The target is an adenosylcobinamide kinase from Cyanophyceae, an enzyme of cobalamin biosynthesis. Its binding site spans several helices and neighbouring loops, where exposed hydrophobic side chains lie among charged residues and accessible backbone groups.

Target sequence: MSAVSTSTLGSDRAIILVTGPASSGKSEFAEAIAHQSPYSVTYVATAQTNPEDAEWQAKIAAHQARRPATWQTTHIPLALGEFMATTRANHCYLIDALGTWVANDLESLDEDWSTRVELFVNALNDCPGQIIIVAEEVGWGLVPPYPLGRLFRDRLGRLTQQVSGVATQVYLVTGGYALPLHKLGIPVG

The starting design is an 86-residue minibinder: SDDDDDDKRAMKQIIKFLLVVENDDFSPEEVAELILILFRRYNLNKKQVEFILEVLKEFFSPDEFEIILKRLFSDDAFRRVMRRDQ

A model of the two together, with the target as the first chain:
Amino acid sequence: MSAVSTSTLGSDRAIILVTGPASSGKSEFAEAIAHQSPYSVTYVATAQTNPEDAEWQAKIAAHQARRPATWQTTHIPLALGEFMATTRANHCYLIDALGTWVANDLESLDEDWSTRVELFVNALNDCPGQIIIVAEEVGWGLVPPYPLGRLFRDRLGRLTQQVSGVATQVYLVTGGYALPLHKLGIPVG
Amino acid sequence: SDDDDDDKRAMKQIIKFLLVVENDDFSPEEVAELILILFRRYNLNKKQVEFILEVLKEFFSPDEFEIILKRLFSDDAFRRVMRRDQ
Repeated sequence: MSAVSTSTLGSDRAIILVTGPASSGKSEFAEAIAHQSPYSVTYVATAQTNPEDAEWQAKIAAHQARRPATWQTTHIPLALGEFMATTRANHCYLIDALGTWVANDLESLDEDWSTRVELFVNALNDCPGQIIIVAEEVGWGLVPPYPLGRLFRDRLGRLTQQVSGVATQVYLVTGGYALPLHKLGIPVG
Repeated sequence: SDDDDDDKRAMKQIIKFLLVVENDDFSPEEVAELILILFRRYNLNKKQVEFILEVLKEFFSPDEFEIILKRLFSDDAFRRVMRRDQ
């Protein structure tokens, strides 16, 4: 039932953040929002390819080839802020996903990462079209025993808060429901 | 140290693997094959494998997780690493 679809994209400009844990239905919910757009949709994939991981990449590619394509896809593993500056009015972009984008650049120093995030968040805030963003809810139940895992969790958590700050709508998808946090929550920043 | 750098490389790939599984609808059989590729490519140790499996318990039903385990333990090298007392 599409109570989500019409009211969610009732504006030519929207910045919608969709978050939730694994298997929550967050991607399906974000896709449902995108499908209701009256505009063309570009799927913005953040997954990074690495030729040195050929066997791995072959398995991923074989899996993806079995799924029907729904939209045109562009691959932006690192330069997401630069891409956002090129977005247009009367168009819909589905960014999938922030966690993957963070993981692609874990080697960068905090200052360089902060600059990359600032570029993205500023460009996002200025976007004229409809932007739907999927962010993983990283609550794997354990404090990761490895420093890189803790860095990943910290960077993703902080990025998600920054995106929430410019989003027009924020949803937590869990337990078979999409909870509109922007209506129900108290901003913590 | 070289060991710290190898652990960092492995951990980055573990994070990316877990995100791939979270963001895409892979079958338990496909997930097991991906784990074995990762295991061999990065010479994963028992602690690293245990971390992966602990996270995947949250992604899959008990029946699906059992499928993953059956495939993993059919691999001789995987069994040898998991039998170690660490």

All structures and changes in binding described here are computational predictions, and none has been measured.

In the starting complex, binder helix 1 runs from a hydrophobic patch of the target (Y146, L148 and F152) to a polar region around K26 and E136. Helix 2 covers target W56 and its neighbours, while helix 3 meets the target loops bearing A22 and P145. Each variant is compared with its parent, the best design at that point.

The K12Y/F59W variant is predicted to weaken binding. In helix 1, binder K12 forms a salt bridge with target E107 and a hydrogen bond to the N104 backbone, whereas tyrosine offers only packing against L106, E107 and L148. In helix 3, binder W59 still meets target A22 but lacks the backbone hydrogen bond to S23. Added aromatic surface may not repay the lost polar contacts, although either substitution could be responsible.

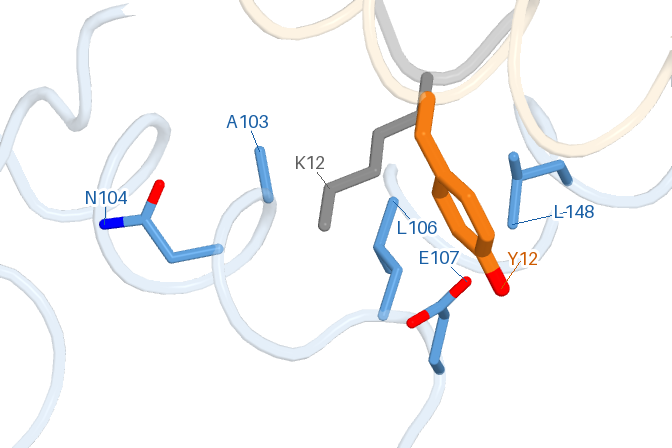
Binder K12Y beside target N104, L106, E107 and L148, with the old side chain gray, the new one orange and target residues blue. Dashes in these pictures mark polar contacts in a single prediction; only those that persist from model to model count as bonds in the text.

I37L, in helix 2, is predicted to be neutral and is not retained. Leucine keeps the contacts with target E55 and K59 but gives up W56, and binder R40 loses its salt bridge to E55. This part of the interface appears to tolerate a change in aliphatic shape.

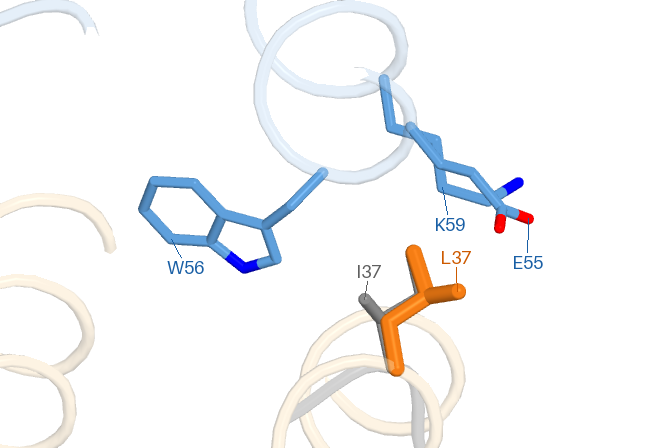
Binder I37L with target E55, W56 and K59.

M11N/E22R, a pair in helix 1, underperforms in silico. Binder N11 gains a backbone hydrogen bond to target Y146 but loses the methionine's packing against L148. Binder R22 reaches the target E137 backbone, while the former salt bridge to K26 disappears. A polar residue on a hydrophobic patch and a positive charge near a lysine are both plausible liabilities.

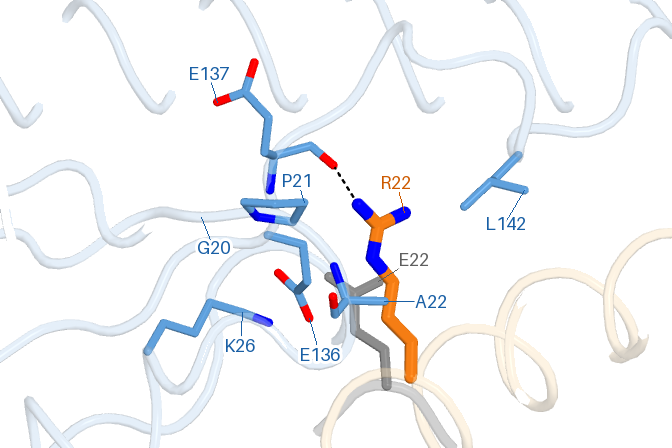
Binder E22R with target A22, K26, E136 and E137.

K16S is expected to hurt. From helix 1, the lysine hydrogen-bonds to target Q48 and lies against A103, whereas serine only grazes A103 and N104. Binder R40, R41 and Y42 also lose their polar links to target E55 and D53. Serine is probably too short to replace the lysine, and the disturbance seems to extend to helix 2.

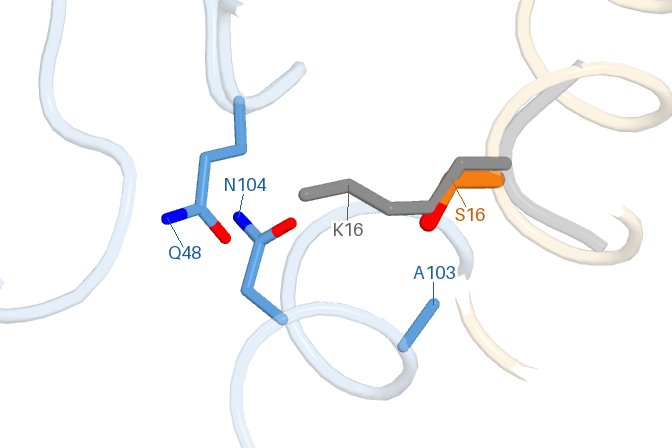
Binder K16S with target Q48, A103 and N104.

V20I leaves predicted binding essentially unchanged, so the starting design remains the parent. This helix 1 valine has only a glancing contact with target I60, and isoleucine merely brushes W56 and I60. The extra carbon presumably buries too little surface to matter.

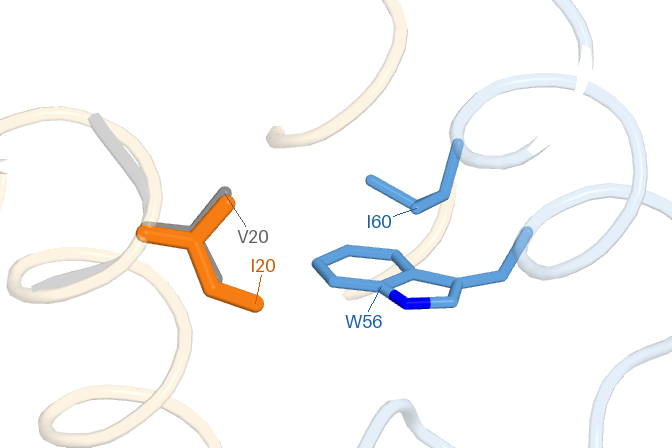
Binder V20I with target W56 and I60.

The E22H/F51W variant is expected to be a stronger binder and becomes the parent. Binder H22 exchanges the salt bridge with target K26 for hydrogen bonds, keeps the bond to the A22 backbone, and adds another to the G20 backbone along with packing against P21. In helix 3, binder W51 contacts target W140, P145 and Y146, where phenylalanine met P144 and P145. Binder L19 and E58 also engage target W140. Histidine's polar ring seems suited to a loop with exposed backbone groups, and the broad indole to a surface of proline and aromatic rings, but their contributions cannot be separated.

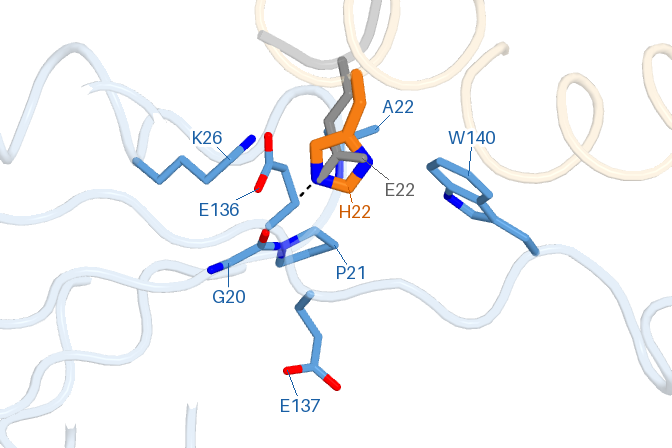
Binder E22H with target G20, P21, A22, K26 and E136.

On this new parent, K12L/N23S is predicted to be deleterious. Binder L12 rests against target L106 but cannot reproduce the lysine's bonds to N104 and E107. At the end of helix 1, binder S23 loses the hydrogen bonds that asparagine makes to target K26 and E136. Both substitutions remove polar anchors, and either may account for the decline.

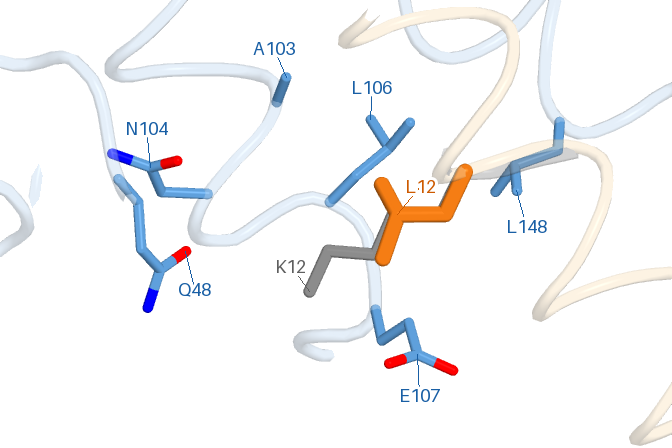
Binder K12L with target N104, L106 and E107.

E58L, in helix 3, is predicted to weaken binding. The glutamate hydrogen-bonds to the backbone of target W140 and G141 and leans against W140, while leucine only contacts G141. Binder L18 and L19 also lose touch with target W140. The likely difficulty is that a hydrocarbon side chain cannot satisfy the polar backbone of this loop.

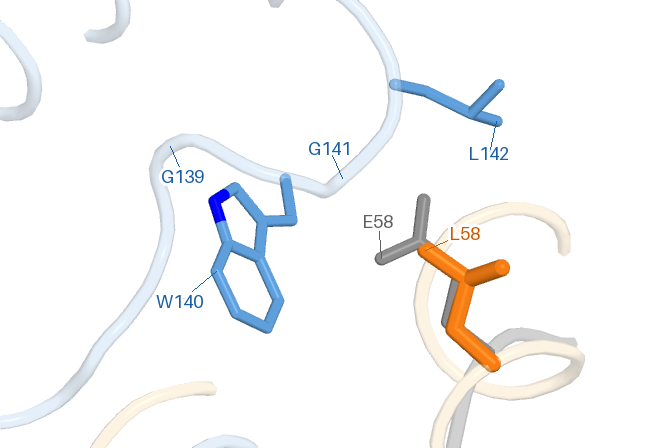
Binder E58L with target G139, W140, G141 and L142.

The L19K/V55A variant is expected to be a much weaker binder. In the parent, L19 of helix 1 sits among target G99, E136, W140 and F152, and binder V55 in helix 3 also touches W140. The variant cannot be placed reliably on the target, so its contacts are unknown. Burying a charge at position 19 could be costly despite the nearby glutamate, and alanine at position 55 could leave a packing gap.

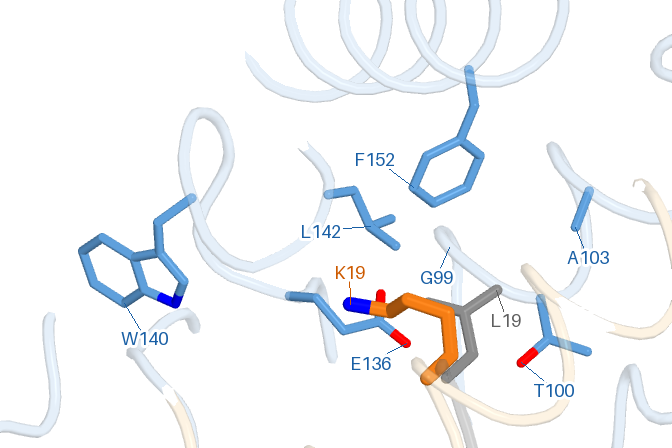
Binder L19K with target G99, E136, W140 and F152.

I15M underperforms in silico by a wide margin. In helix 1, methionine retains the isoleucine's contacts with target L148 and F152 and even adds L106. However, binder M11 loses target L148, and binder K12 loses both its hydrogen bond and its packing with target N104. The longer, more flexible side chain may displace its neighbours, although the contacts do not fully explain so large an effect.

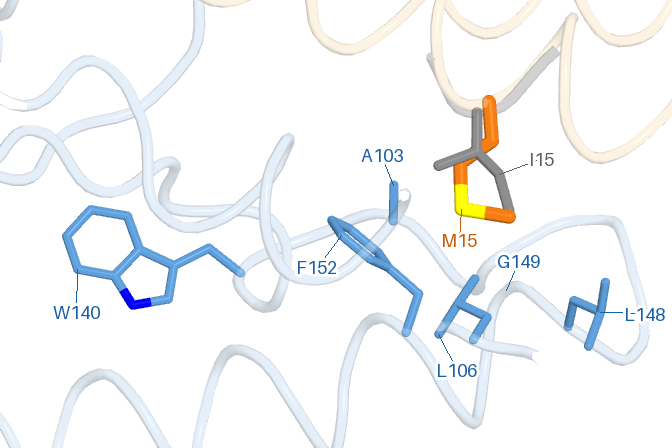
Binder I15M with target L106, L148 and F152.

H22F is expected to hurt. Phenylalanine lies against target A22 and V138 but makes none of the histidine's hydrogen bonds to G20, A22 and K26. Binder L19 and E58 also disengage from target W140. This single substitution suggests that an aromatic ring is insufficient here without the capacity to hydrogen-bond.

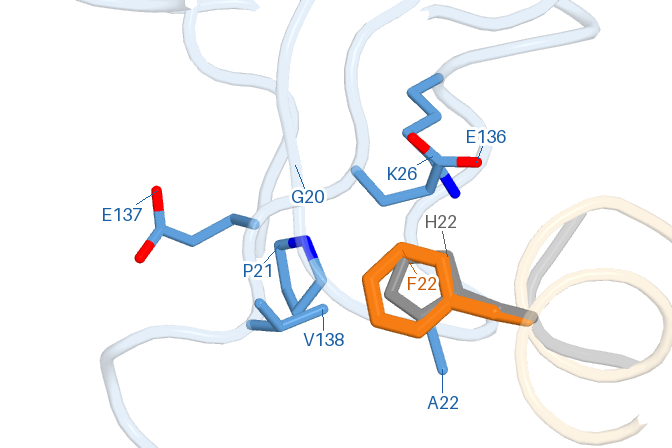
Binder H22F with target G20, A22, K26 and V138.

For H22L/W51F, the prediction is a large loss of binding. Binder L22 replaces the histidine's network with just a main-chain hydrogen bond to target S23. Binder F51, restored to its starting identity, returns to target P144 and P145 and leaves W140 and Y146. The penalty exceeds that of H22F, which could reflect the leucine, the smaller ring at position 51, or both.

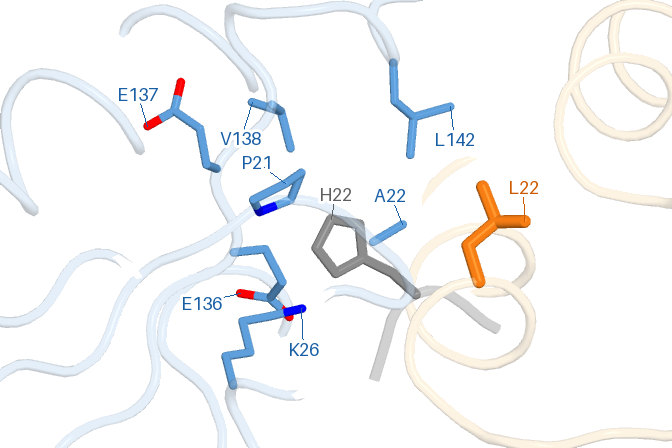
Binder H22L with target P21, A22, K26 and E136.

M11I is predicted to be beneficial and joins E22H/F51W in the parent. Isoleucine contacts the same target residues as methionine, Y146 and L148. Elsewhere, binder H22 and D24 gain hydrogen bonds to the target E137 backbone and H63, respectively, while helix 1 loses some packing against target L148 and W140. These mixed changes give no clear explanation, but a compact, less flexible side chain may fit the patch at a lower entropic cost.

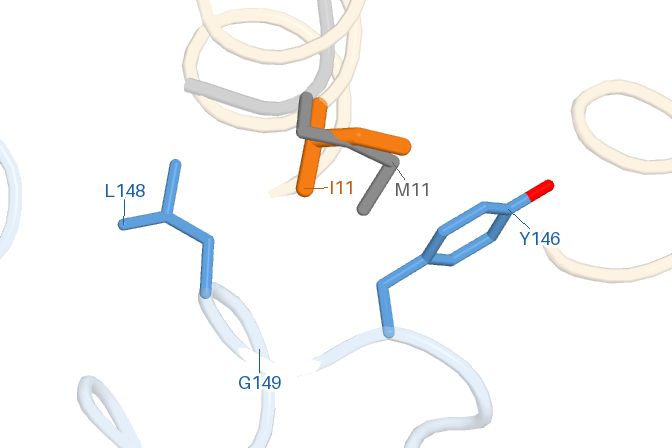
Binder M11I with target Y146, L148 and G149.

K8R/Q86N performs about as well as this parent in silico and is not carried forward. Lysine and arginine alike only skim target L148 from position 8 in helix 1. The binder's C-terminal residue makes no persistent target contact in either form, consistent with both positions being peripheral.

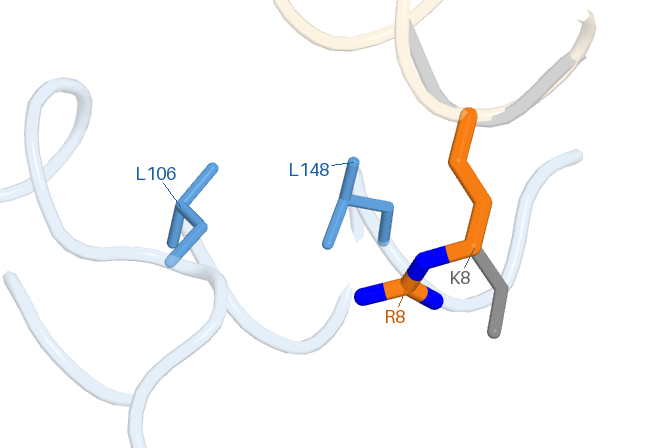
Binder K8R with target L106 and L148.

I11F is predicted to be strongly deleterious. The ring keeps the contacts with target Y146 and L148 and extends to G149. However, binder Q48 loses its backbone hydrogen bond to target Y146, and binder D24 now touches target H63 without hydrogen-bonding to it. The bulky ring may shift the binder on the site, suggesting that shape matters here as well as hydrophobicity.

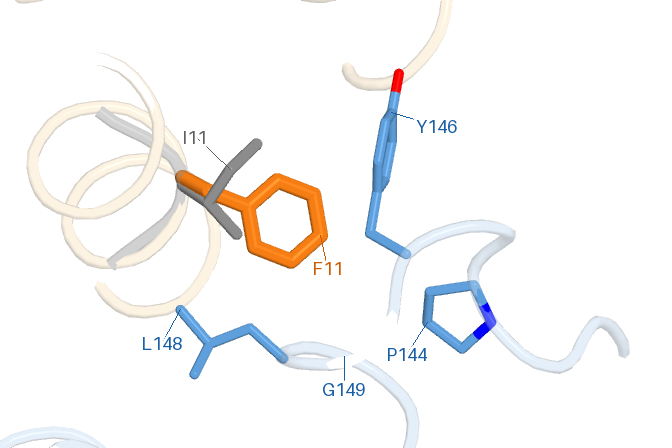
Binder I11F with target P144, Y146, L148 and G149.

K8R alone is predicted to be neutral, and the parent stands. Arginine brushes target L106 as well as L148, and binder I15 regains its contact with target L148. With the charge conserved and the side chain at the rim of the interface, the exchange appears to offer little.

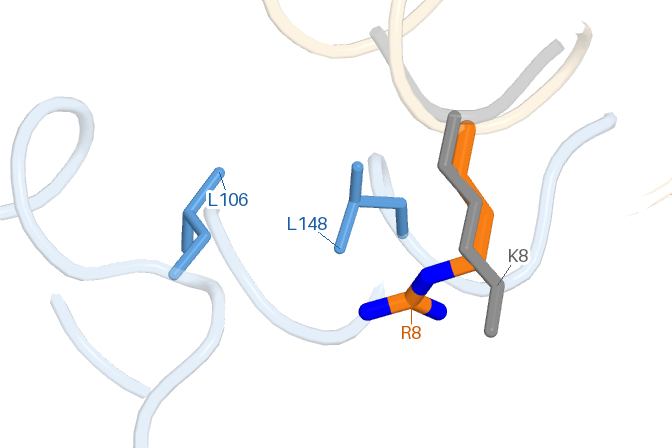
Binder K8R beside target L106 and L148.

The K12F/R41D variant is expected to be a weaker binder. Binder F12 forfeits the bonds to target N104 and E107 for marginal contacts with A103, L106 and L148. In helix 2, binder R41 forms salt bridges with target E52 and D53, whereas aspartate makes no lasting contact and may be repelled by this acidic loop. Each substitution removes a complementary charge, so the loss cannot be assigned to one.

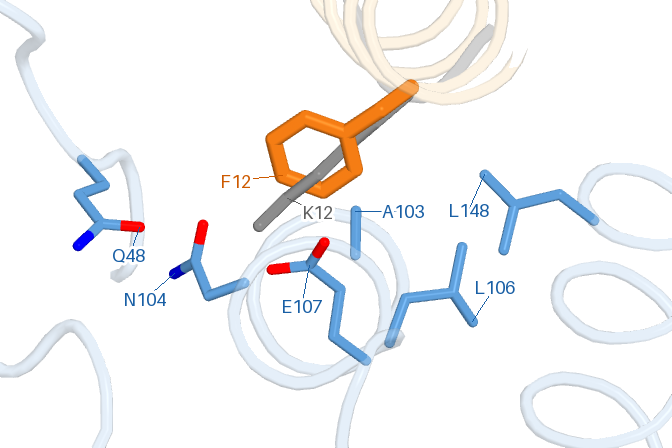
Binder K12F with target A103, N104, L106, E107 and L148.

The best design overall carries M11I/E22H/F51W. It is expected to be a much stronger binder than the starting design, and its interface is predicted with confidence.

Final sequence: SDDDDDDKRAIKQIIKFLLVVHNDDFSPEEVAELILILFRRYNLNKKQVEWILEVLKEFFSPDEFEIILKRLFSDDAFRRVMRRDQ

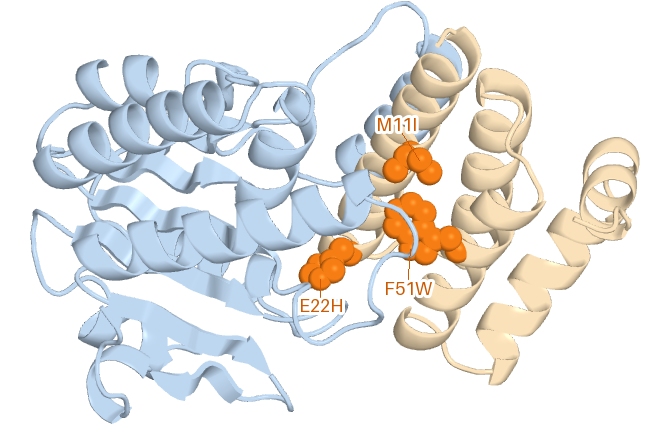
The final complex, with the target pale blue, the binder pale orange and the M11I/E22H/F51W side chains as orange spheres.

The predictions favor a binder whose first helix presents closely fitted aliphatic side chains: I11 against target Y146 and L148, and I15 and L19 against target F152. At the end of that helix they favor hydrogen-bonding residues, with binder H22 and N23 facing target K26, E136 and the adjacent backbone. Tryptophan at binder position 51 appears to suit the target's P144–Y146 loop, although its benefit is seen only together with H22. In helix 2, binder L34, I37 and L38 cover target W56, and position 37 also accepts leucine.

Around this core, the predictions favor long, charged side chains: binder K12 for target N104 and E107, binder K16 for target Q48, and binder R41 for target E52 and D53. The evidence for K12 and R41 comes only from paired substitutions. Glutamate is also preferred to leucine at binder position 58, although its loop contacts do not persist in the final model. The changes to avoid are phenylalanine at position 11, methionine at 15, a hydrocarbon side chain at 22, the shortening or removal of polar anchors, and probably a charge at 19. On this target, touching more residues does not by itself improve predicted binding, particularly when existing hydrogen bonds are lost.